Engineer: The target is Death on curing protein from Thermoactinomycetaceae: MVFLTLEEIVATHFLTMQRFDDESEAGIQFPDRLEAIVHRPMAESFGYEVHPTLWRKAAALTQSLVQDHPFHNGNKRTALAALGTFLRLNGYLLTLTNRDAEELMVAIATDDRYKGDNGLTLLSQEIEQVTIDREKYEKDDEG

The starting minibinder is: RSKRERLREFFEALLKKKRLFDEKGSPEFFSDLVTVFVRFLKSAGVKLTEEEIKKLVKFFDRGASVDEVLDFIDEIEEE

Backbone model:
């Protein structure tokens, strides 16, 4: 399992903000929150992983980036970019269109269904449904 | 092998991969390359602040030369 580090999420944030020409509003607003968010996918309790599947880990990272607002702006954009990178580093591809992915980030921010542990479970299921195994996809496409 | 030489070799290999993917038009791959380089810098003992990460991202975006990036890393470590 490959996890994103603090520095990698910060790099993702600045790349995203630069891409959308919003650099003046970029930067970390709440450093302690960002640190906690980075470690959330790795959380353990009683020697067991709190988020045992790739999908729950991805959901935990994404939910927190959107809802805990660690950056001054661009938290939804950063969350989407970080989700995509996390999945790709672990061998998976997100299949949502850009529009549907953006709508999902907005829903995570605004819809009470995505709050709390019940929201984490829902988001984990939805991410899994729109994600494919890169190796299997590329082999099928070639053959 | 010196740290600068190791960084040069890694960065040149990374740029070679970037050119291949720029021809295919995959901005997601470019973001992944930046992430891999930041990870490599941390593993090589380079400590990056928020502002230094911001500057590094700008170097990648504007297509800075290998020597410009290496000079920037040397400046970070001279404090």
């Amino acid at each position: 399992m490959v996890f994103l580090t603090l520095e990698e999420i910060v790099a993702t944030h600045f790349l995203t903000m630069q891409r959308f020409d919003d650099e003046s509003e970029a930067g970390i607003q709440f450093p302690d929150r960002l640190e906690a968010i980075v470690h959330r996918p790795m959380a353990e309790s009683f020697g067991y992983e709190v988020h045992p599947t790739l999908w729950r880990k991805a959901a935990a990272l994404t939910q927190s980036l959107v809802q805990d607002h660690p950056f001054h702006n661009g938290n939804k954009r950063t969350a989407l970019a970080a989700l995509g990178t996390f999945l790709r580093l672990n061998g998976y591809l997100l299949t949502l269109t850009n529009r549907d992915a953006e709508e999902l980030m907005v829903a995570i921010a605004t819809d009470d269904r995505y709050k709390g542990d019940n929201g984490l479970t829902l988001l984990s299921q939805e991410i899994e449904q729109v994600t494919i195994d890169r190796e299997k996809y590329e082999k099928d496409d070639e053959g | 092998r010196s740290k600068r030489e190791r960084l040069r070799e890694f960065f040149e290999a990374l740029l070679k991969k970037k050119r291949l993917f720029d021809e295919k038009g995959s901005p997601e791959f470019f973001s992944d390359l930046v992430t891999v380089f930041v990870r490599f810098l941390k593993s090589a003992g380079v400590k990056l602040t928020e502002e230094e990460i911001k500057k590094l991202v700008k170097f990648f975006d504007r297509g800075a030369s290998v020597d410009e990036v290496l000079d920037f890393i040397d400046e970070i470590e001279e404090e």

Analyst: Every structure and binding outcome here is computed rather than measured.

Engineer: The first round combines P27T, E28M and E50D. The binder's Pro27 grazes the target's Arg19, its Glu28 rests on Arg88, and its Glu50 lies against Phe14 and Ile28, hydrogen-bonding to the latter's backbone. What happens?

Analyst: Predicted affinity falls sharply, and the variant has no reliable placement on the target. Aspartate may be too short for that backbone bond, but any of the three edits could be responsible.

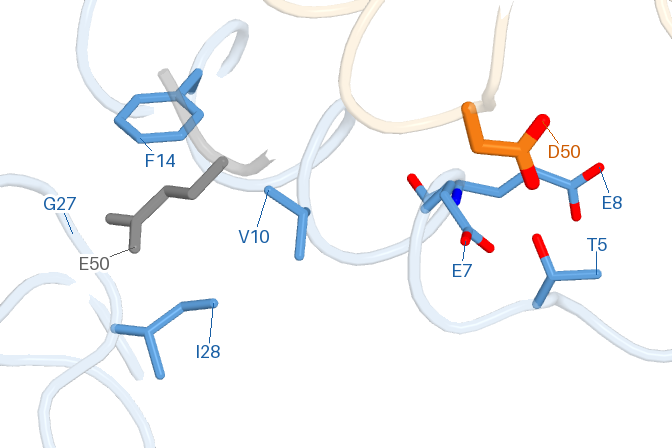
E50D laid onto the earlier pose near the target's Phe14 and Ile28, with the old side chain gray, the new one orange and target residues blue. These views use one predicted model apiece and draw its polar contacts as dashes; the text goes by what most predictions agree on, which may be fewer bonds.

Engineer: What about E50R alone, replacing the same glutamate beside the target's Phe14 and Ile28?

Analyst: The design is far less likely to bind, by the model, and its pose is uncertain. A backbone NH can donate a hydrogen bond to a carboxylate, whereas arginine is itself a donor and bulkier, so this site probably needs an acceptor.

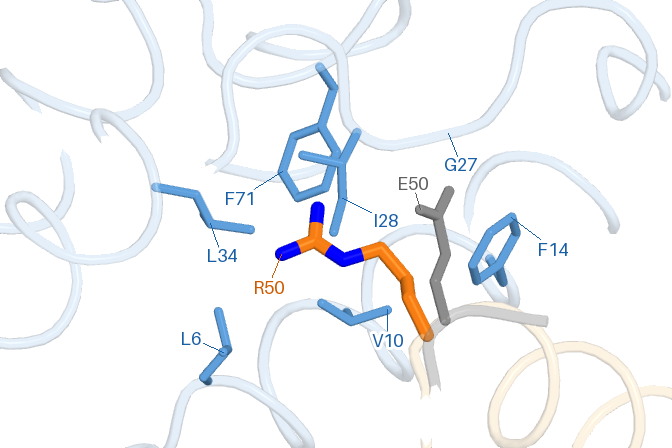
E50R laid onto the earlier pose, with the target's Val10, Phe14 and Ile28.

Engineer: Next come E28D, D32L and V57N. The binder's Glu28 touches the target's Arg88, its Asp32 forms a salt bridge with Arg88 and a hydrogen bond with Thr85, and its Val57 sits on Ala11, Phe14 and Leu15.

Analyst: Predicted affinity falls steeply, with no trustworthy pose. Leucine cannot make the salt bridge, and asparagine brings a polar group to a greasy patch. Either could hurt, but the effects can't be separated.

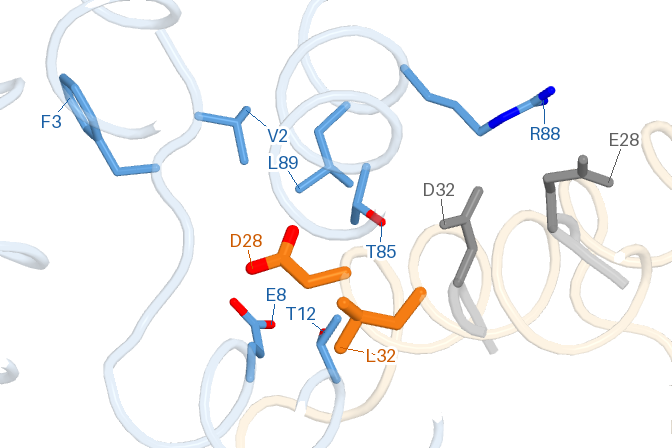
D32L and E28D near the target's Thr85 and Arg88.

Engineer: Does V57Y alone suit the patch of target Ala11, Phe14 and Leu15 that the valine covers?

Analyst: By the model, this variant is much less likely to bind, and no convincing complex emerges. Valine sits close against the target's helix, so I infer that a tyrosine ring has too little room.

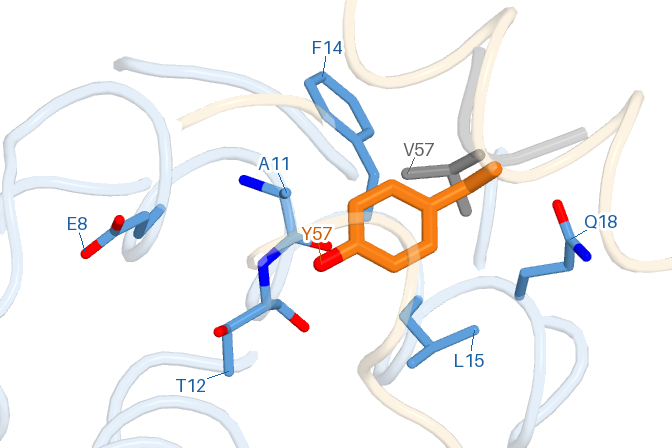
V57Y laid onto the earlier pose, with the target's Ala11, Phe14 and Leu15.

Engineer: Then R39M. The binder's Arg39 lies along the target's Glu8, forms a salt bridge with it and hydrogen-bonds to the backbone of Phe3.

Analyst: There is a large fall in predicted affinity, and the binder has no dependable position. Methionine keeps much of the length but offers neither the charge nor the hydrogen-bond donors, which suggests that arginine's polar tip is what matters.

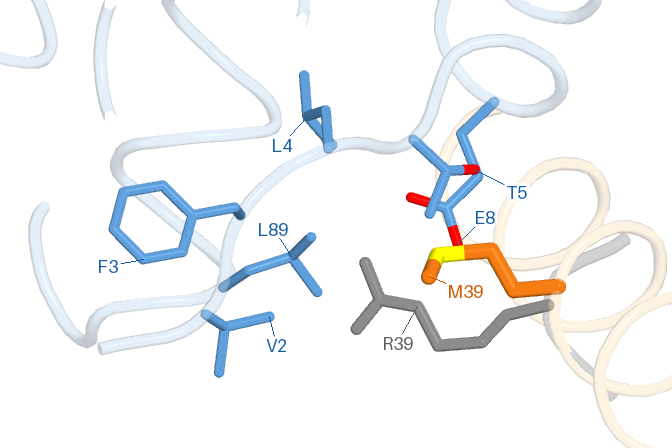
R39M laid onto the earlier pose, with the target's Phe3 and Glu8.

Engineer: How does F30Q fare? The binder's Phe30 rests against the target's Leu15.

Analyst: Predicted affinity rises greatly, making this the best design so far. Gln30 lies against the target's Arg19, while the binder's Val34 gains contact with Ala11 and its Asp61 with Leu15. The binder's Lys18 also nears Arg19, a like charge that evidently doesn't cancel the gain. Removing the bulky ring may let both binder helices settle more closely.

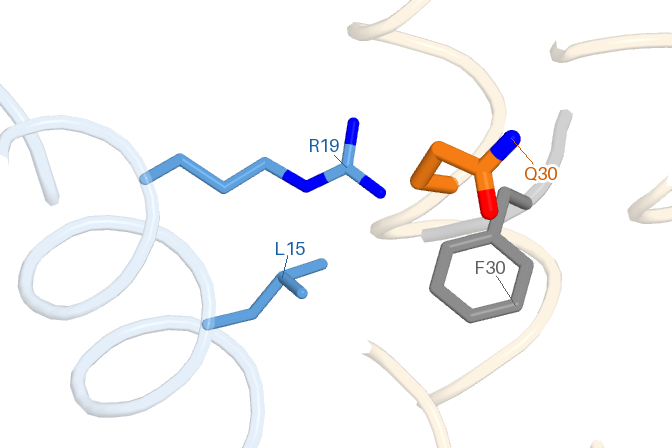
F30Q with the target's Leu15 and Arg19.

Engineer: On that design, take D22N, R39A and K54Y. The binder's Asp22 only brushes the target's Arg19, its Arg39 holds Glu8 and the Phe3 backbone, and its Lys54 leans on Phe14.

Analyst: The variant is far less likely to bind, by the model, and lacks a credible pose. Losing Arg39 fits the methionine result, though the other edits may contribute.

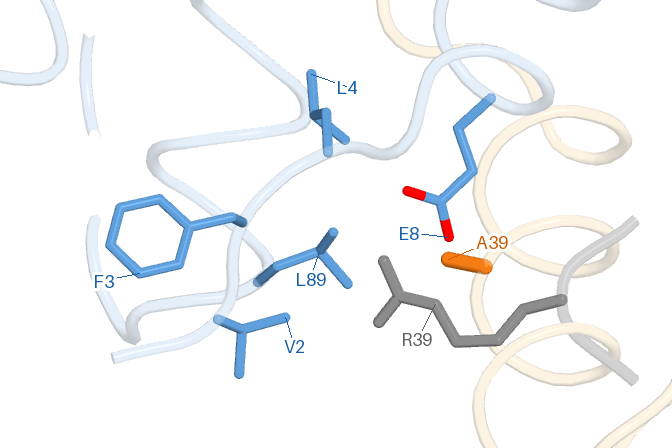
R39A near the target's Phe3 and Glu8.

Engineer: What does T35V do? The binder's threonine contacts the target's Glu8 and Thr85.

Analyst: Predicted affinity rises, and the edit joins F30Q in the best design so far. Val35 keeps both contacts and adds the target's Leu4. Valine has threonine's shape with a methyl in place of the hydroxyl, which probably suits this partly hydrophobic spot.

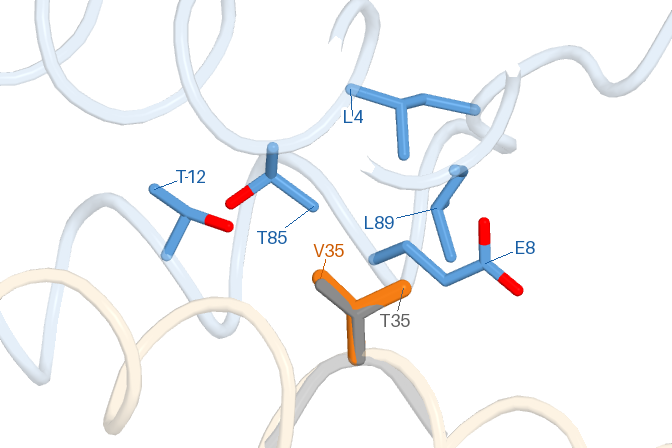
T35V with the target's Leu4, Glu8 and Thr85.

Engineer: Now V38F, where the binder's valine lies against the target's Glu7 and Glu8.

Analyst: Predicted affinity is about the same, so valine stays. The ring contacts the target's Ala11 instead. Elsewhere, the binder's Glu28 gains packing against Arg88 and its Asp32 loses packing against Thr85. It looks like an even trade.

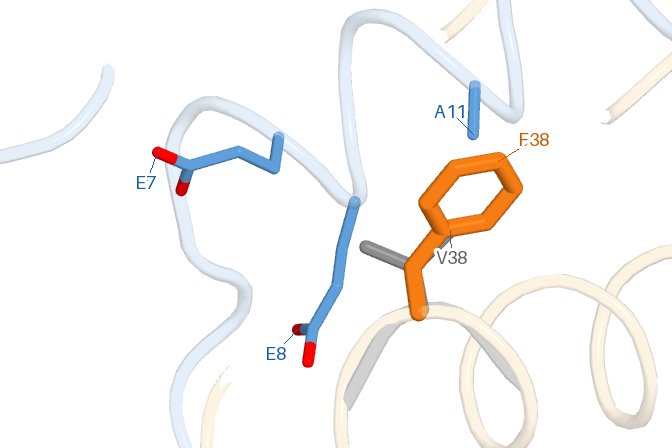
V38F with the target's Glu7, Glu8 and Ala11.

Engineer: Suppose V38F comes with E28I and K54R. The binder's Val38 touches the target's Glu7 and Glu8, its Glu28 backbone hydrogen-bonds to Arg88, and its Lys54 contacts Phe14 and Glu23.

Analyst: Together they make the design much less likely to bind, by the model. The binder's Ile28 touches the target's Gly84 and loses the Arg88 bond, and its Phe29 leaves Arg88 too. Phe38 meets the target's Ala11, while Arg54 keeps Phe14 and bonds to the Glu23 backbone. A loosened hold on Arg88 is plausible, but no edit is isolated.

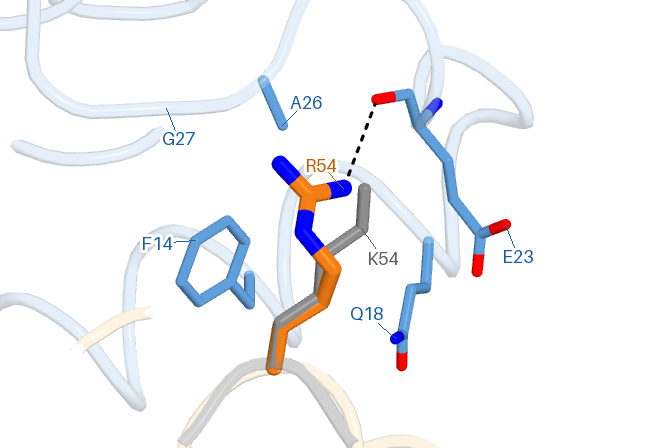
K54R with the target's Phe14 and Glu23.

Engineer: And V57P, at the binder valine that covers the target's Ala11, Phe14 and Leu15?

Analyst: Predicted affinity falls a long way. Pro57 keeps Phe14 and Leu15 but swaps Ala11 for Gln18, which it also bonds through its backbone. Among other shifts, the binder's Lys58 loses its salt bridge with the target's Glu23, and its Phe29 leaves Arg88. Proline lacks the NH that a helix relies on, so it probably distorts the binder's third helix.

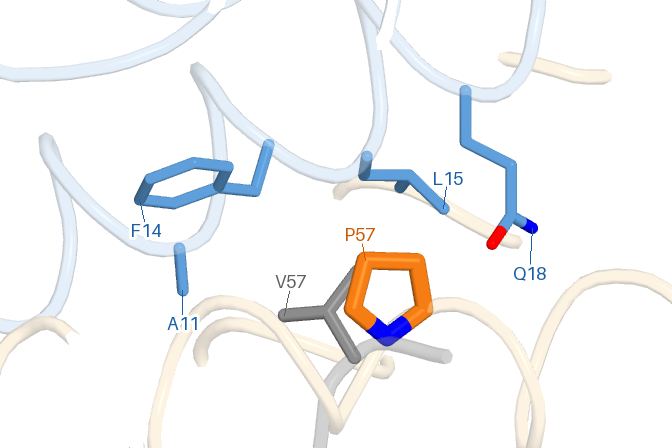
V57P with the target's Ala11, Phe14, Leu15 and Gln18.

Engineer: What about K54R by itself? The lysine touches the target's Phe14 and Glu23.

Analyst: Predicted affinity hardly moves, and the edit isn't kept. Arg54 still lies on Phe14, trading the Glu23 contact for a bond from its backbone to the target's Gln18. Either long, basic side chain seems able to cover the ring.

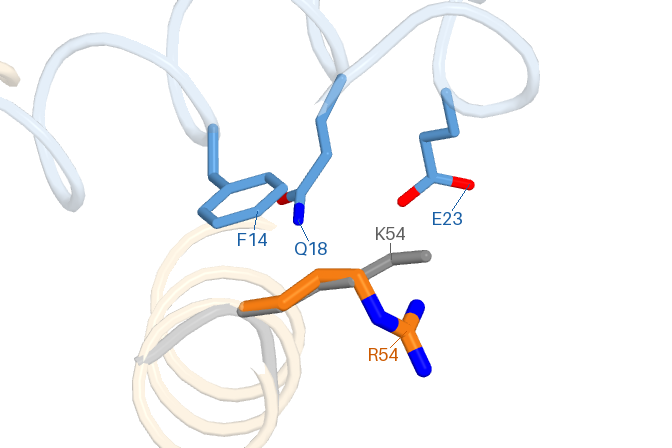
K54R with the target's Phe14, Gln18 and Glu23.

Engineer: Next is V35S. The binder's Val35 contacts the target's Leu4, Glu8 and Thr85.

Analyst: By the model, that is far less likely to bind. Ser35 hydrogen-bonds to Glu8 but loses Leu4 and Thr85. The binder's Val34 also comes off Ala11 and Leu15, and its Asp32 stops packing against Thr85. With valine ahead of both threonine and serine, nonpolar filling appears to be worth more here than a hydroxyl.

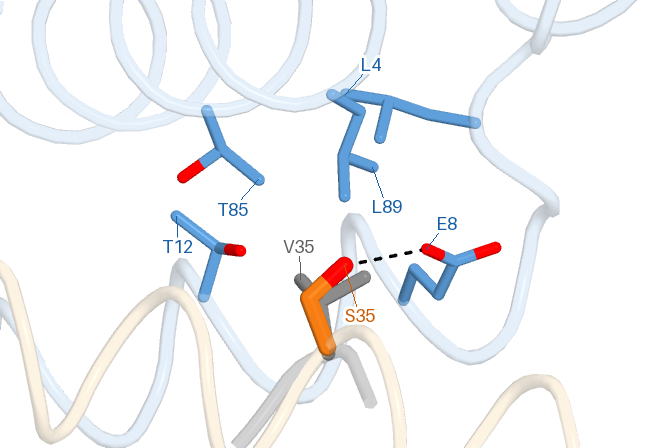
V35S with the target's Leu4, Glu8 and Thr85.

Engineer: Does E28D alone matter, given that the binder's Glu28 bonds to the target's Arg88 through its backbone?

Analyst: Predicted affinity falls. Asp28 keeps that bond and the same charge, so the contacts don't explain it. Glutamate's longer reach or its greater preference for helices may count.

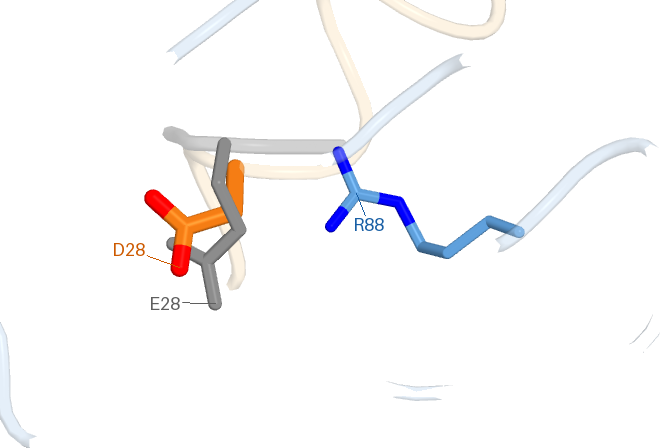
E28D with the target's Arg88.

Engineer: Now S31Y, S43R and K54R. The binder's Ser31 skims the target's Thr12, Leu15, Ala81 and Thr85, its Ser43 has no lasting target contact, and its Lys54 touches Phe14 and Glu23.

Analyst: This variant is more likely to bind, by the model, and all three edits enter the best design so far. Tyr31 nestles against the target's Thr12, Leu15, Thr16 and Ala81 and hydrogen-bonds to Thr16. Arg43 makes no steady contact, and Arg54 keeps only Phe14. The binder's Glu28 gains packing against Arg88, while its Asp32 lets go of Thr85. Tyrosine filling space that serine left empty is the likeliest reason, though it isn't tested alone.

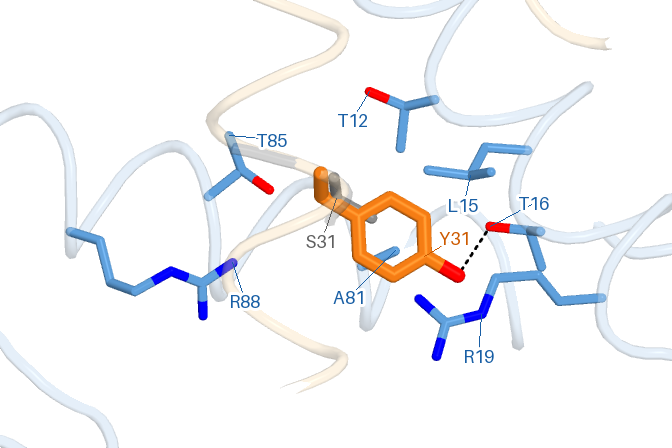
S31Y with the target's Thr12, Leu15, Thr16 and Ala81.

Engineer: What follows from D61L? The binder's aspartate rests on the target's Leu15.

Analyst: Predicted affinity is essentially unchanged, so Asp61 remains. Leucine keeps Leu15 and adds the target's Gln18. The binder's Tyr31 gains a hydrogen bond and packing with Arg19, but its Phe29 loses Arg88. The gains and the loss may offset each other.

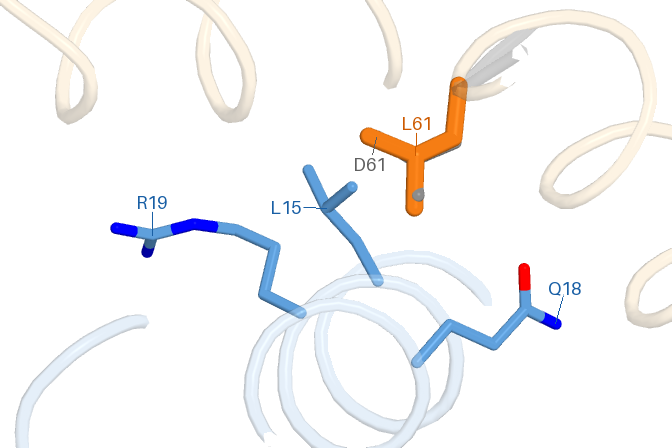
D61L with the target's Leu15, Gln18 and Arg19.

Engineer: Does V38F behave differently now that Tyr31 is present? The valine still touches the target's Glu7 and Glu8.

Analyst: The design is about as likely to bind as before, by the model, and valine is retained. Phe38 again moves to the target's Ala11, while the binder's Val34 loses Ala11 and its Lys42 stops packing against Glu7. The ring seems to displace contacts as much as add them.

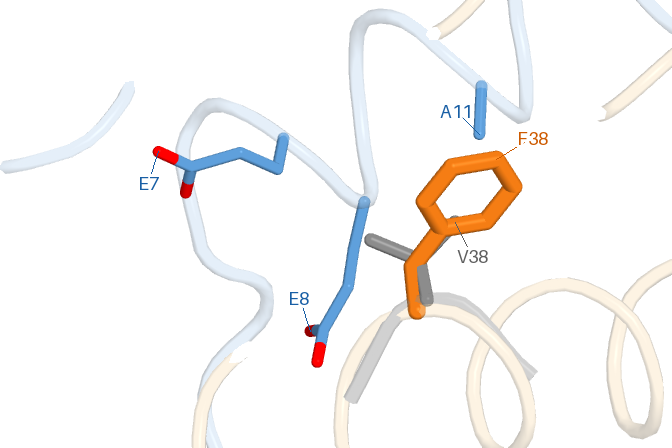
V38F beside the target's Glu7, Glu8 and Ala11.

Engineer: Consider E28I alone. The binder's Glu28 now both lies against the target's Arg88 and bonds to it through the backbone.

Analyst: Predicted affinity falls. Isoleucine still touches Arg88, but the hydrogen bond is gone. Since aspartate also does worse while keeping that bond, I infer that glutamate's combination of length, charge and helix preference suits the position.

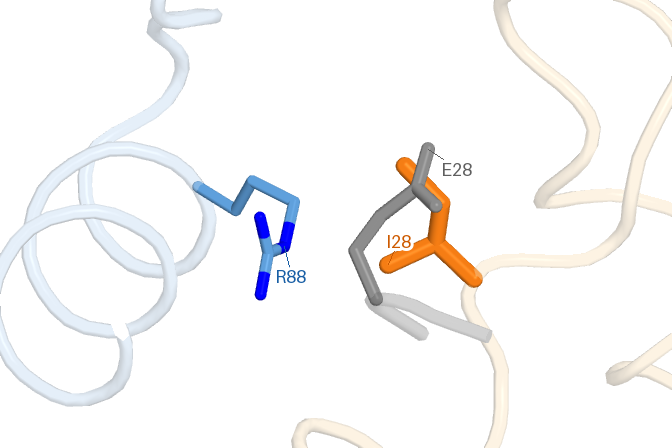
E28I with the target's Arg88.

Engineer: Then P27G, Y31K and V57S. The binder's Pro27 backbone bonds to the target's Arg19. Its Tyr31 contacts Thr12, Leu15, Thr16 and Ala81, with a hydrogen bond to Thr16, and its Val57 covers Ala11, Phe14 and Leu15.

Analyst: The result is much less likely to bind, by the model, and is not kept. Gly27 has no steady contact, and Lys31 retains only the target's Ala81. Ser57 bonds to the Ala11 backbone and still touches Phe14 and Leu15. New polar contacts appear elsewhere, but the binder's Val35 loses Leu4 and its Glu28 stops packing against Arg88. Lost packing probably outweighs the new bonds, though the blame can't be apportioned.

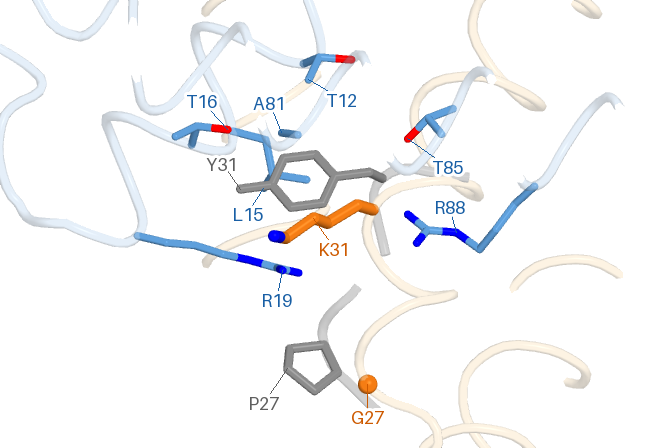
Y31K and P27G with the target's Thr12, Leu15, Thr16, Arg19 and Ala81.

Engineer: Which design is best overall?

Analyst: The one carrying F30Q, S31Y, T35V, S43R and K54R. Its predicted affinity is far above that of the start, and its interface is modelled with confidence: RSKRERLREFFEALLKKKRLFDEKGSPEFQYDLVVVFVRFLKRAGVKLTEEEIRKLVKFFDRGASVDEVLDFIDEIEEE

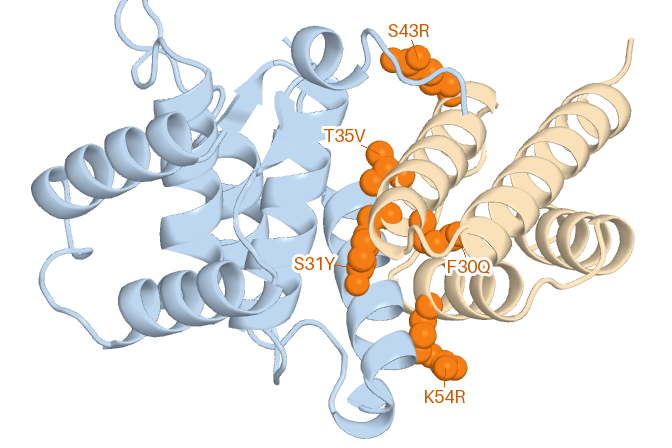
The whole final complex, with the target pale blue, the binder pale orange and the side chains that differ from the start as orange spheres.

Engineer: What does this target want from a binder?

Analyst: The predictions favor close nonpolar packing along the target helix bearing Ala11, Phe14 and Leu15. The binder's Val34, Ile53 and Val57 supply it, with Val35 reaching the target's Leu4. At binder position 30 they prefer glutamine to phenylalanine. Tyrosine at 31 appears to suit the space by the target's Thr12, Thr16 and Ala81, although its evidence comes from combined edits.

Around that core, they favor keeping the binder's Arg39 for the target's Glu8 and Phe3 backbone, Glu50 for the Ile28 backbone, and Glu28 beside Arg88. Salt bridges from the binder's Asp32, Lys42 and Lys58 to Arg88, Glu7 and Glu23 complete the modelled interface, but none is tested singly. There is latitude for valine or phenylalanine at 38, lysine or arginine at 54, and aspartate or leucine at 61.

The predictions disfavor tyrosine or proline at 57, serine at 35, removing the charge at 39, reversing it at 50, and shortening Glu28 or making it hydrophobic.